Interviewer: What is the target?

Designer: A HigA-family addiction module antidote protein from Photorhabdus, possibly a single domain of it. The site is mostly helical, with hydrophobic side chains amid polar and charged ones.

Interviewer: The binder is an antibody Fv, numbered sequentially along each chain.

The target reads: MRQAIVSHPGVMVSNMLEDLGVGVRQFAKNIGVTPATVSRFLSGKTALTPALAIQLSAALGSNPAFWMRLQTNYDLR

The starting binder reads: VH: EVQLVESGGGLVQPGRSLRLSCAASGFKFELTMIHWARQVPGKGLEWVSGIFVLLDYAEYADSVKGRFAMSRDNAKNSLYLEMNSLRTEDTALYYCAKLPNFFVNTKHHTMDVWGQGTTVTVSS VL: DIQMTQSPSSLSASVGDRVTITCRASQSILGFHSWYQQKPGKAPKLLINSATYNQSGVPPWFSGSGSGTDFTLTISSLQPEDFATYYCQQNFDMPATFGQGTKVEIK

Structure prediction before any mutation:
Amino acid sequence: MRQAIVSHPGVMVSNMLEDLGVGVRQFAKNIGVTPATVSRFLSGKTALTPALAIQLSAALGSNPAFWMRLQTNYDLR
Amino acid sequence: EVQLVESGGGLVQPGRSLRLSCAASGFKFELTMIHWARQVPGKGLEWVSGIFVLLDYAEYADSVKGRFAMSRDNAKNSLYLEMNSLRTEDTALYYCAKLPNFFVNTKHHTMDVWGQGTTVTVSS
Amino acid sequence: DIQMTQSPSSLSASVGDRVTITCRASQSILGFHSWYQQKPGKAPKLLINSATYNQSGVPPWFSGSGSGTDFTLTISSLQPEDFATYYCQQNFDMPATFGQGTKVEIK
């Protein structure tokens, strides 16, 4: 099912983590980023950076280009 | 047990359509991509398409873009590859596969999961 | 598209031999590289993900190395069950291209 609106990548990742039962602190530890940084990204307050895209690819799969494409789509919404 | 099972292969004429299915069992849908890859017997693997299941977001190899489309049926825990305007070069064994996640809430790597494959023959 | 070139295309080896297979990407893929094993009539099996991480159940005599454009699969002491075809794959960008394969045969 395609979503009707373009979501911020952080909101999408937040939903993924909730479905998987992964907390913000555990996720931050696993990707080597502060909980504050993760929290701002997951709430949609900060953009997905190339550095974070690399970490998301390692943690959640897919590839850095895919994650950056999601951010680009959001920015051009 | 964790499985992916492909079905829907067969013999079709060039220019016709066919729909492949990839049914998942034994696991909760994961926040990963599910891929289709194909292989001509005795030849190498070719990536065909991938879908990020939760997002319903799909990408395609250039050789199939505009002809193939993926869709999902959550009630049946299944993914579909709709193959249109088939060509003889689309003849192959088609696999669906799940890639592992590294850091999700466990010390385990999630295993890759591959189906047994379903054969598509496009012949005039 | 990112081209993945494996070398060699095939090789013959004896049990106990050290086997090295290389894979070169046409542009940097950082560490987004995987190795697969495929035996005749079977689906591929992921051996190494993220260039260097052995998957669960993969024997310790398999190892992966490399980053950027040049990647290596090493089988430090080839076992009878390791005669198979090996594929590399990049997952840095779509399409997630495979190498052409390397067939490892018994000498």
């Amino acid at each position: 099912m395609r979503q009707a609106i373009v979501s911020h990548p952080g909101v999408m990742v937040s939903n993924m983590l909730e479905d998987l039962g992964v907390g913000v602190r555990q996720f931050a530890k696993n990707i080597g980023v502060t909980p504050a940084t993760v929290s701002r990204f997951l709430s949609g307050k900060t953009a997905l950076t190339p550095a974070l895209a690399i970490q998301l690819s390692a943690a959640l799969g897919s590839n850095p280009a895919f994650w950056m494409r999601l951010q680009t789509n959001y920015d051009l919404r | 047990e964790v499985q992916l099972v492909e079905s829907g292969g067969g013999l079709v004429q060039p220019g016709r359509s066919l729909r492949l299915s990839c049914a998942a069992s034994g696991f909760k849908f994961e926040l990963t991509m599910i891929h289709w890859a194909r292989q001509v017997p005795g030849k190498g693997l070719e990536w065909v398409s991938g879908i990020f299941v939760l997002l319903d977001y799909a990408e395609y190899a250039d050789s199939v873009k505009g002809r193939f489309a993926m869709s999902r049926d959550n009630a049946k825990n299944s993914l579909y590859l709709e193959m249109n305007s088939l060509r003889t070069e689309d003849t192959a064994l088609y696999y669906c596969a799940k890639l592992p996640n590294f850091f999700v809430n466990t010390k385990h790597h999630t295993m890759d999961v591959w189906g047994q494959g379903t054969t598509v023959t496009v012949s005039s | 598209d990112i081209q993945m070139t494996q070398s060699p295309s095939s090789l013959s080896a004896s049990v106990g031999d050290r086997v090295t297979i290389t894979c070169r990407a046409s542009q940097s893929i950082l560490g987004f590289h995987s190795w697969y094993q495929q035996k005749p009539g079977k689906a591929p099996k992921l051996l190494i993900n993220s260039a260097t991480y052995n998957q669960s159940g993969v024997p310790p005599w398999f190892s992966g190395s490399g980053s950027g454009t040049d990647f290596t699969l090493t089988i430090s002491s080839l076992q009878p069950e390791d005669f198979a075809t090996y594929y590399c794959q990049q997952n840095f960008d779509m399409p997630a291209t495979f190498g052409q394969g390397t067939k490892v045969e018994i000498k």

Designer: All structures and outcomes here are computed, with none tested experimentally. The starting design has no reliable bound pose.

Interviewer: Step one swaps K to R at VH position 28 and F to D at VL 92. Would that hurt the predicted grip?

Designer: Yes, it should weaken binding. These CDR-H1 and CDR-L3 swaps still leave no reliable pose, so contacts offer no explanation.

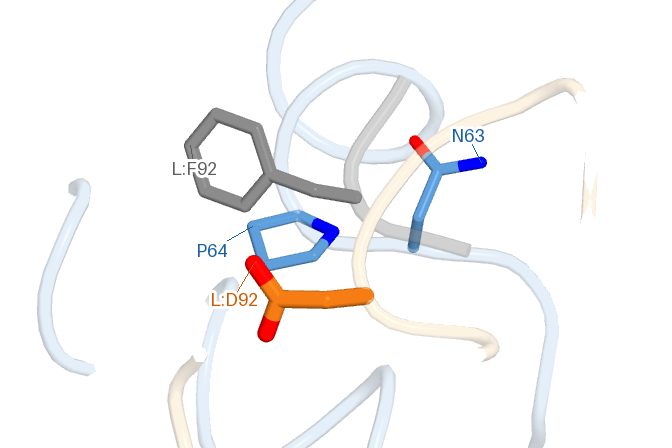
VL F to D at 92 near target N63 and P64, with old side chains gray, new ones orange and target residues blue. Throughout, dashed lines are the polar contacts of just the one model drawn; the description keeps to bonds found in a majority of the models.

Interviewer: What affinity change is expected from L to Y at VH 31 with H to A at VH 108?

Designer: A large increase, making this the working design. A pose emerges in which Y31, in CDR-H1, lies against target M16, D19 and L20 and hydrogen-bonds to D19. A ring with a hydroxyl suits that mixed surface. A108, in CDR-H3, makes no stable contact, but neither swap can take sole credit.

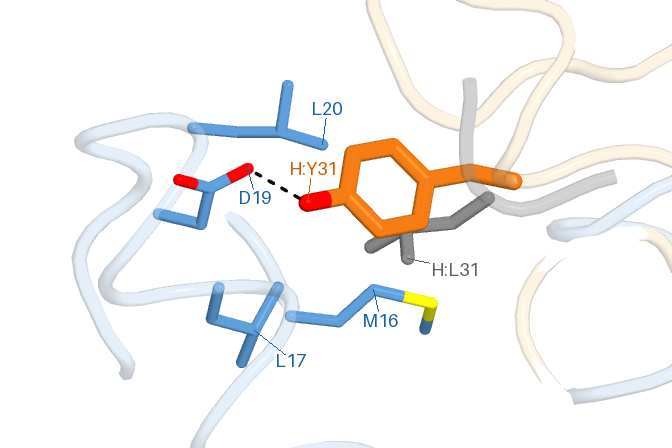
VH L to Y at 31 beside target M16, D19 and L20.

Interviewer: Does K to M at VH 28 bring stronger predicted binding?

Designer: No, binding weakens. Both side chains touch target L20, so the lost positive charge may matter, with acidic target D19 nearby.

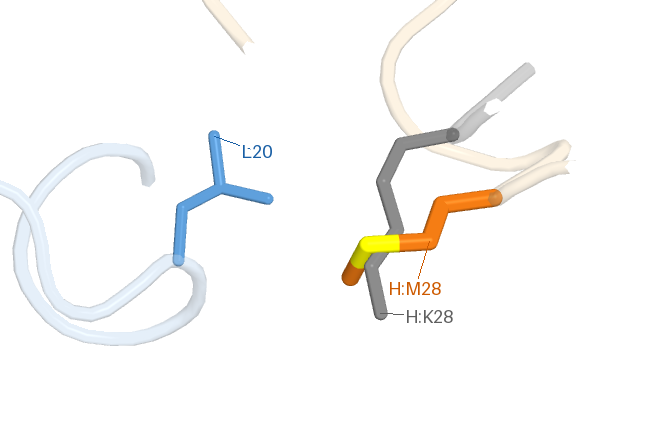
VH K to M at 28 beside target L20.

Interviewer: Do T to S at VH 32 and P to E at VH 100 enhance modelled binding?

Designer: No, they reduce it. Position 32 has no lasting contact either way. In CDR-H3, P100 grazes target G61, whereas E100 meets S62. The pose shifts, and VH K28 leaves target L20. Proline may have been holding the loop's shape.

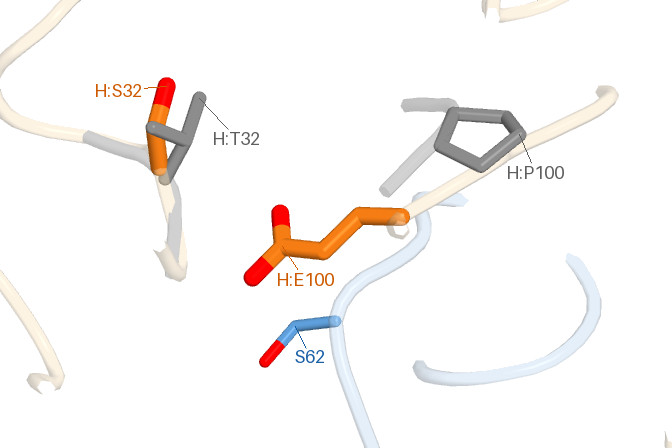
VH P to E at 100 and T to S at 32, with target S62 and the old binder laid onto the new pose.

Interviewer: Is the binder improved by F to D at VH 52?

Designer: It appears not; predicted binding worsens sharply. F52, in CDR-H2, rests against target F66, and with aspartate no dependable pose remains. A small charged group probably cannot replace that aromatic contact.

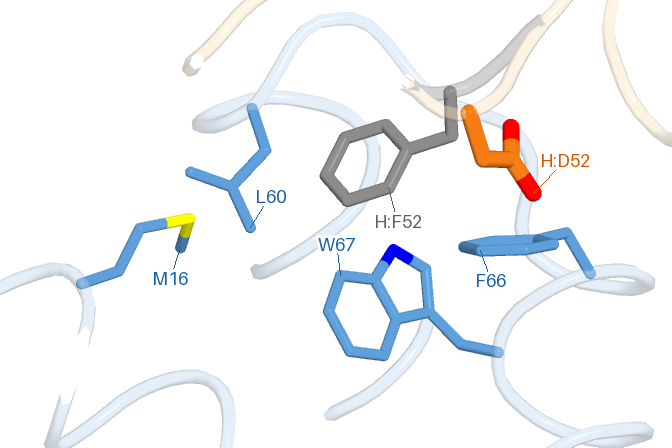
VH F to D at 52, laid onto the earlier pose, near target M16, L60, F66 and W67.

Interviewer: With F to L at VH 102, is binding predicted to be tighter?

Designer: No, it is essentially unchanged, so F102 stays. Both residues hydrogen-bond to target A59 backbone to backbone, which needs no ring. Leucine adds packing against A59 without evident benefit.

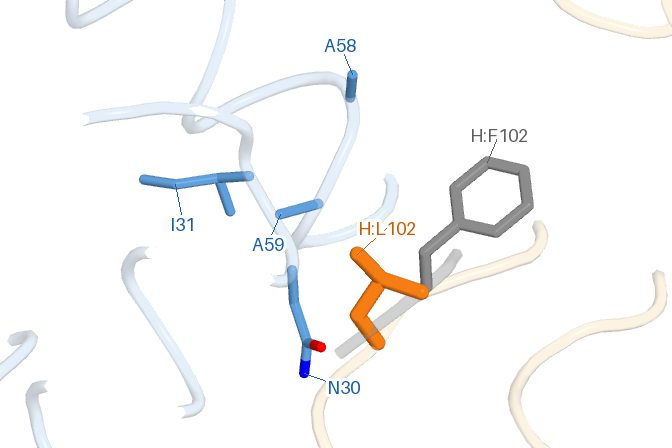
VH F to L at 102 near target A58 and A59.

Interviewer: Would D to L at VL 93 hurt the modelled grip?

Designer: Yes, severely. D93, in CDR-L3, touches target A65 and forms a salt bridge with R69. Leucine cannot pair with that charge, which may be why the pose becomes unreliable.

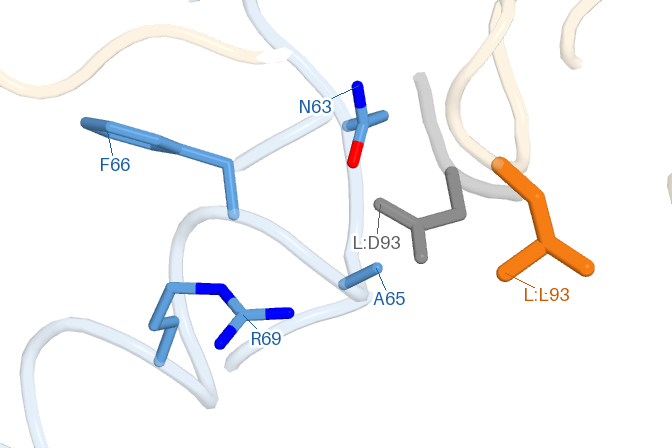
VL D to L at 93 near target A65 and R69.

Interviewer: What affinity change is expected for N to Y at VL 91?

Designer: A decrease. N91 hydrogen-bonds to the backbone of target S62, while tyrosine only brushes S62, N63 and P64. The neighbouring VL D93 also loses its salt bridge, suggesting that the ring unsettles the loop.

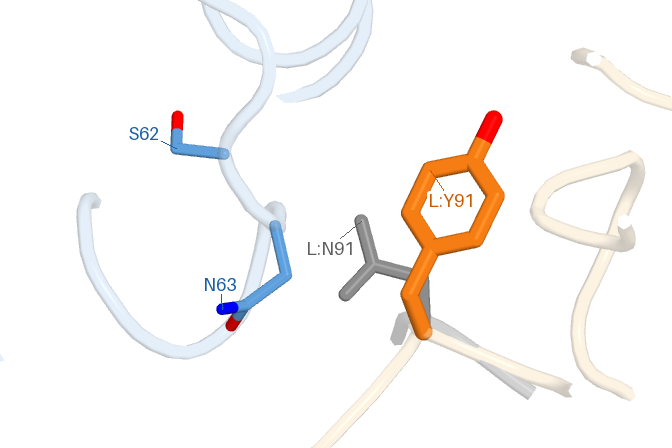
VL N to Y at 91 beside target S62 and N63.

Interviewer: Do T to L at VH 32 and D to G at VH 56 strengthen predicted binding?

Designer: No, it weakens. Position 32 again makes no stable contact. Glycine removes the salt bridge from D56, in CDR-H2, to target R2, and VH F102 loses its backbone bond. Either swap could contribute.

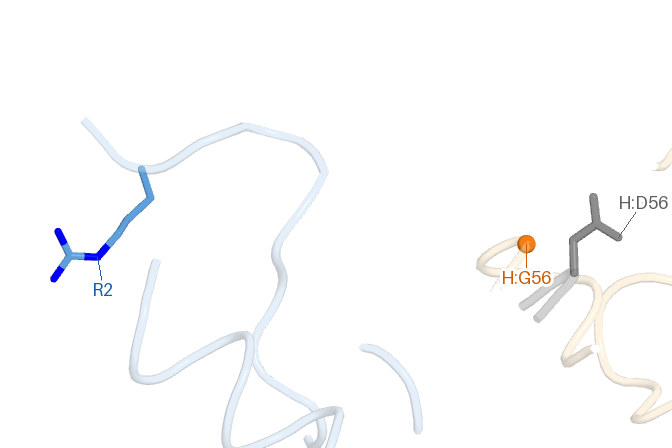
VH D to G at 56 near target R2.

Interviewer: Does M to Y at VL 94 enhance binding in the prediction?

Designer: Yes, and it joins the working design. Methionine only skims target N63, whereas the broad ring settles against it. VH F52 and L54 also gain contact with target M12, so the benefit may extend beyond CDR-L3.

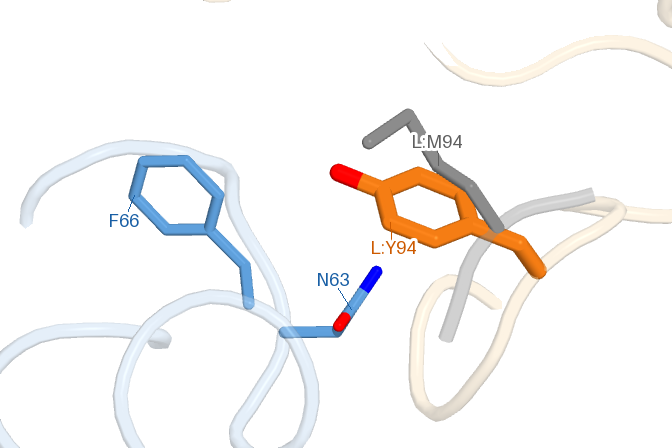
VL M to Y at 94 near target N63 and F66.

Interviewer: Is the binder improved by L to M at VH 54 with D to N at VL 93?

Designer: It appears not; modelled binding worsens. L54, in CDR-H2, covers target M12 and M16, but methionine keeps only M12. N93 touches target A65, which D93 by now merely grazes, without its salt bridge. The blame cannot be divided.

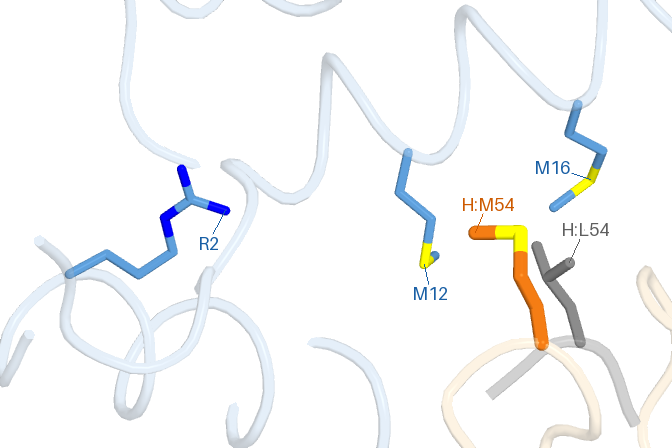
VH L to M at 54 near target M12 and M16.

Interviewer: Is tighter binding expected from L to M at VH 54 with F to Y at VL 32?

Designer: No, far weaker. M54 keeps both target methionines this time. In CDR-L1, F32 lies against target I54, S57, A58 and P64. Tyrosine hydrogen-bonds to S57 and the I54 backbone but leaves A58, and VL N91 loses its bond to target G61. The new bonds may not repay the disruption.

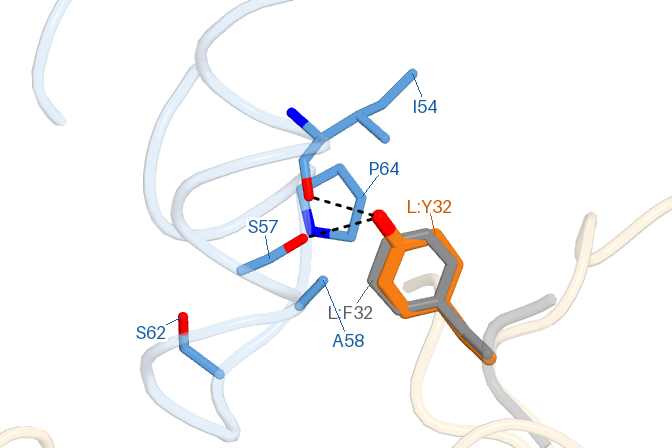
VL F to Y at 32 among target I54, S57, A58 and P64.

Interviewer: Would N to Y at VL 91 hurt the predicted grip of the current working design?

Designer: Yes, it would weaken it. Asparagine's hydrogen bond, here to the target G61 backbone, gives way to simple contact. This loop seems to favor a small polar partner.

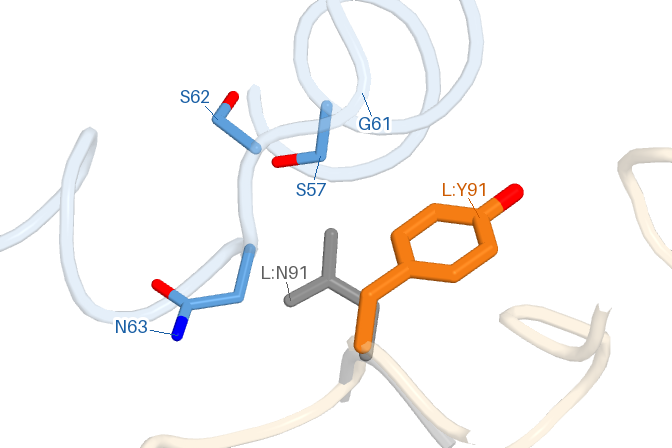
VL N to Y at 91 near target G61 and S62.

Interviewer: What affinity change is expected from L to M at VH 54 with F to I at VH 102?

Designer: A decrease. I102 preserves the contacts with target A59, but M54 loses M12, and VH F52 loses M12 and L60. Every variant with M54 has fared worse, though always alongside another swap.

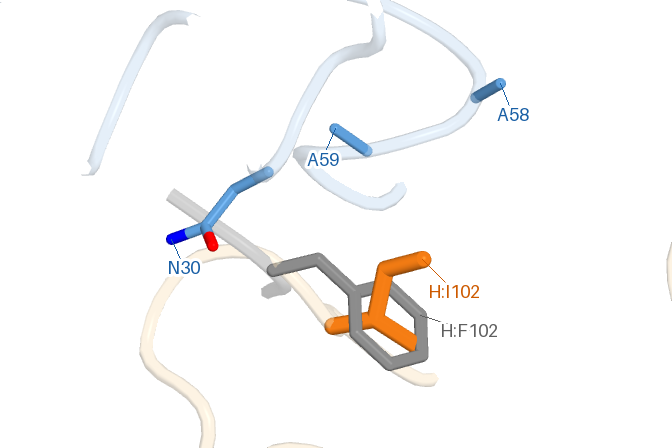
VH F to I at 102 near target A58 and A59.

Interviewer: Do F to W at VL 92 and A to Y at VL 96 bring stronger modelled binding?

Designer: Yes, and both enter the working design. W92 meets target P64, as phenylalanine did. A96 has no stable contact, while Y96 reaches target N63 and hydrogen-bonds to it. That is a plausible source of the gain, though neither CDR-L3 swap is isolated.

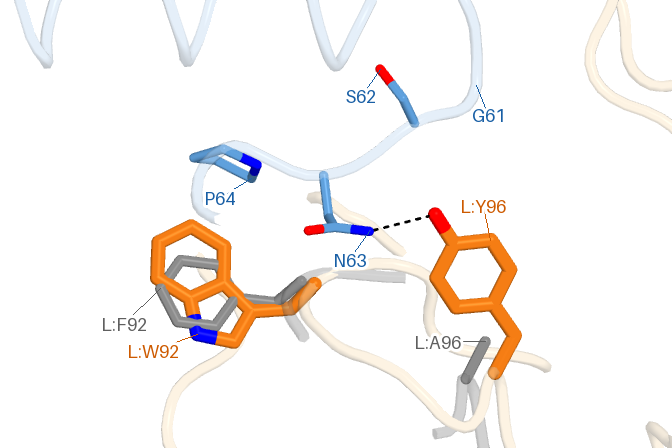
VL F to W at 92 and A to Y at 96 near target N63 and P64.

Interviewer: Do L to V at VH 54 and D to G at VL 93 enhance predicted binding?

Designer: No, they reduce it greatly. No trustworthy pose survives. Valine may be too short to cover target M12 and M16, and glycine may loosen CDR-L3 near N63 and A65.

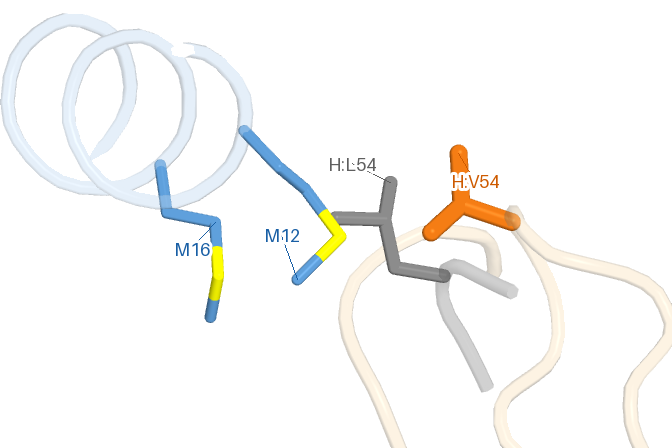
VH L to V at 54 near target M12 and M16.

Interviewer: Is the binder improved by H to N at VH 109 with F to Y at VL 32?

Designer: It appears not; predicted binding is much worse. The pose shifts. H109, in CDR-H3, skims target L20, whereas N109 meets S62. Y32 again hydrogen-bonds to target S57 but leaves I54, and VH K28 and Y31 both lose target L20.

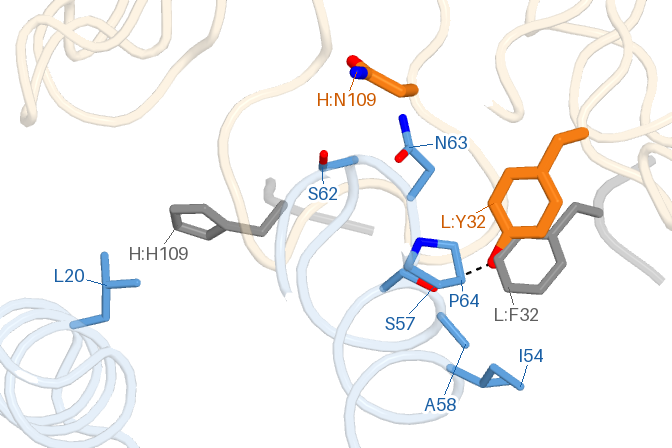
VL F to Y at 32 and VH H to N at 109, with target L20, I54, S57 and S62.

Interviewer: With F to Y at VH 52 and L to Y at VH 54, is modelled binding tighter?

Designer: No, it is far weaker. The tyrosines hydrogen-bond to target D19 and the backbones of L60 and N15, but both abandon M12, and Y52 leaves F66. VH K28 loses a salt bridge to D19. Polar additions seem a poor trade on this hydrophobic patch.

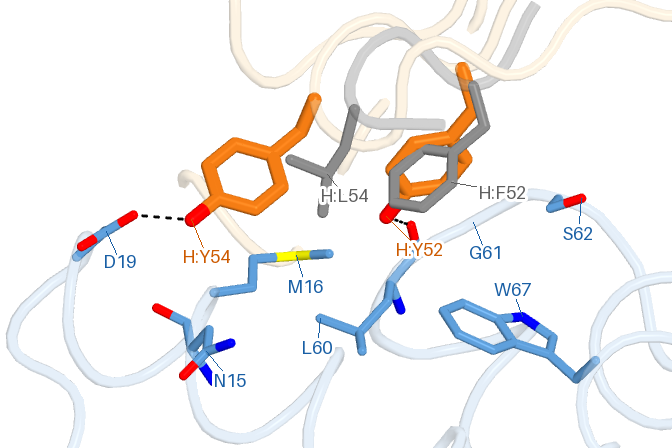
VH F to Y at 52 and L to Y at 54 near target N15, M16, D19 and L60.

Interviewer: Which design comes out best?

Designer: The one with VH Y31 and A108 plus VL W92, Y94 and Y96. It is predicted to bind far better than the start, with moderate confidence in its interface.

Its sequence is: VH: EVQLVESGGGLVQPGRSLRLSCAASGFKFEYTMIHWARQVPGKGLEWVSGIFVLLDYAEYADSVKGRFAMSRDNAKNSLYLEMNSLRTEDTALYYCAKLPNFFVNTKAHTMDVWGQGTTVTVSS VL: DIQMTQSPSSLSASVGDRVTITCRASQSILGFHSWYQQKPGKAPKLLINSATYNQSGVPPWFSGSGSGTDFTLTISSLQPEDFATYYCQQNWDYPYTFGQGTKVEIK

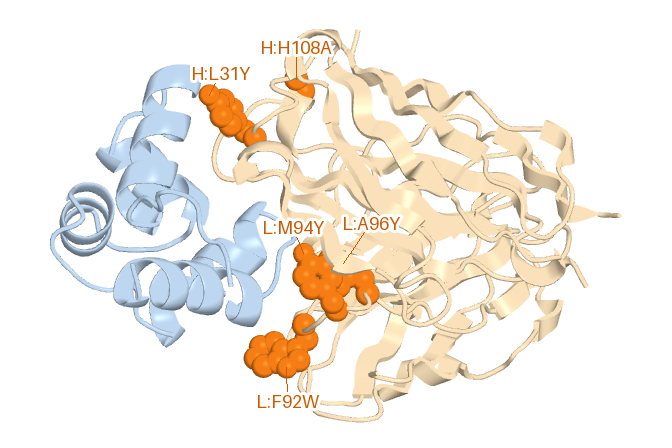
The final complex, target pale blue and binder pale orange, with side chains changed from the start as orange spheres.

Interviewer: What does this target want from a binder?

Designer: The predictions favor a hydrophobic centre, with VH F52, L54 and L55 around target M12, and VH F103, never swapped, against target V13, F27, L60 and W67. At the edge, they favor VH Y31 and a positive K28 beside target D19. VH 102 binds through its backbone and tolerates leucine.

In VL, they favor phenylalanine at 32, a small polar N91, aspartate at 93, and aromatics at 92, 94 and 96 around target N63 and P64. They disfavor charge at VH 52, bulk at VL 91, and, judging from paired swaps, extra hydroxyls at VH 52, VH 54 or VL 32, where new hydrogen bonds come with lost packing.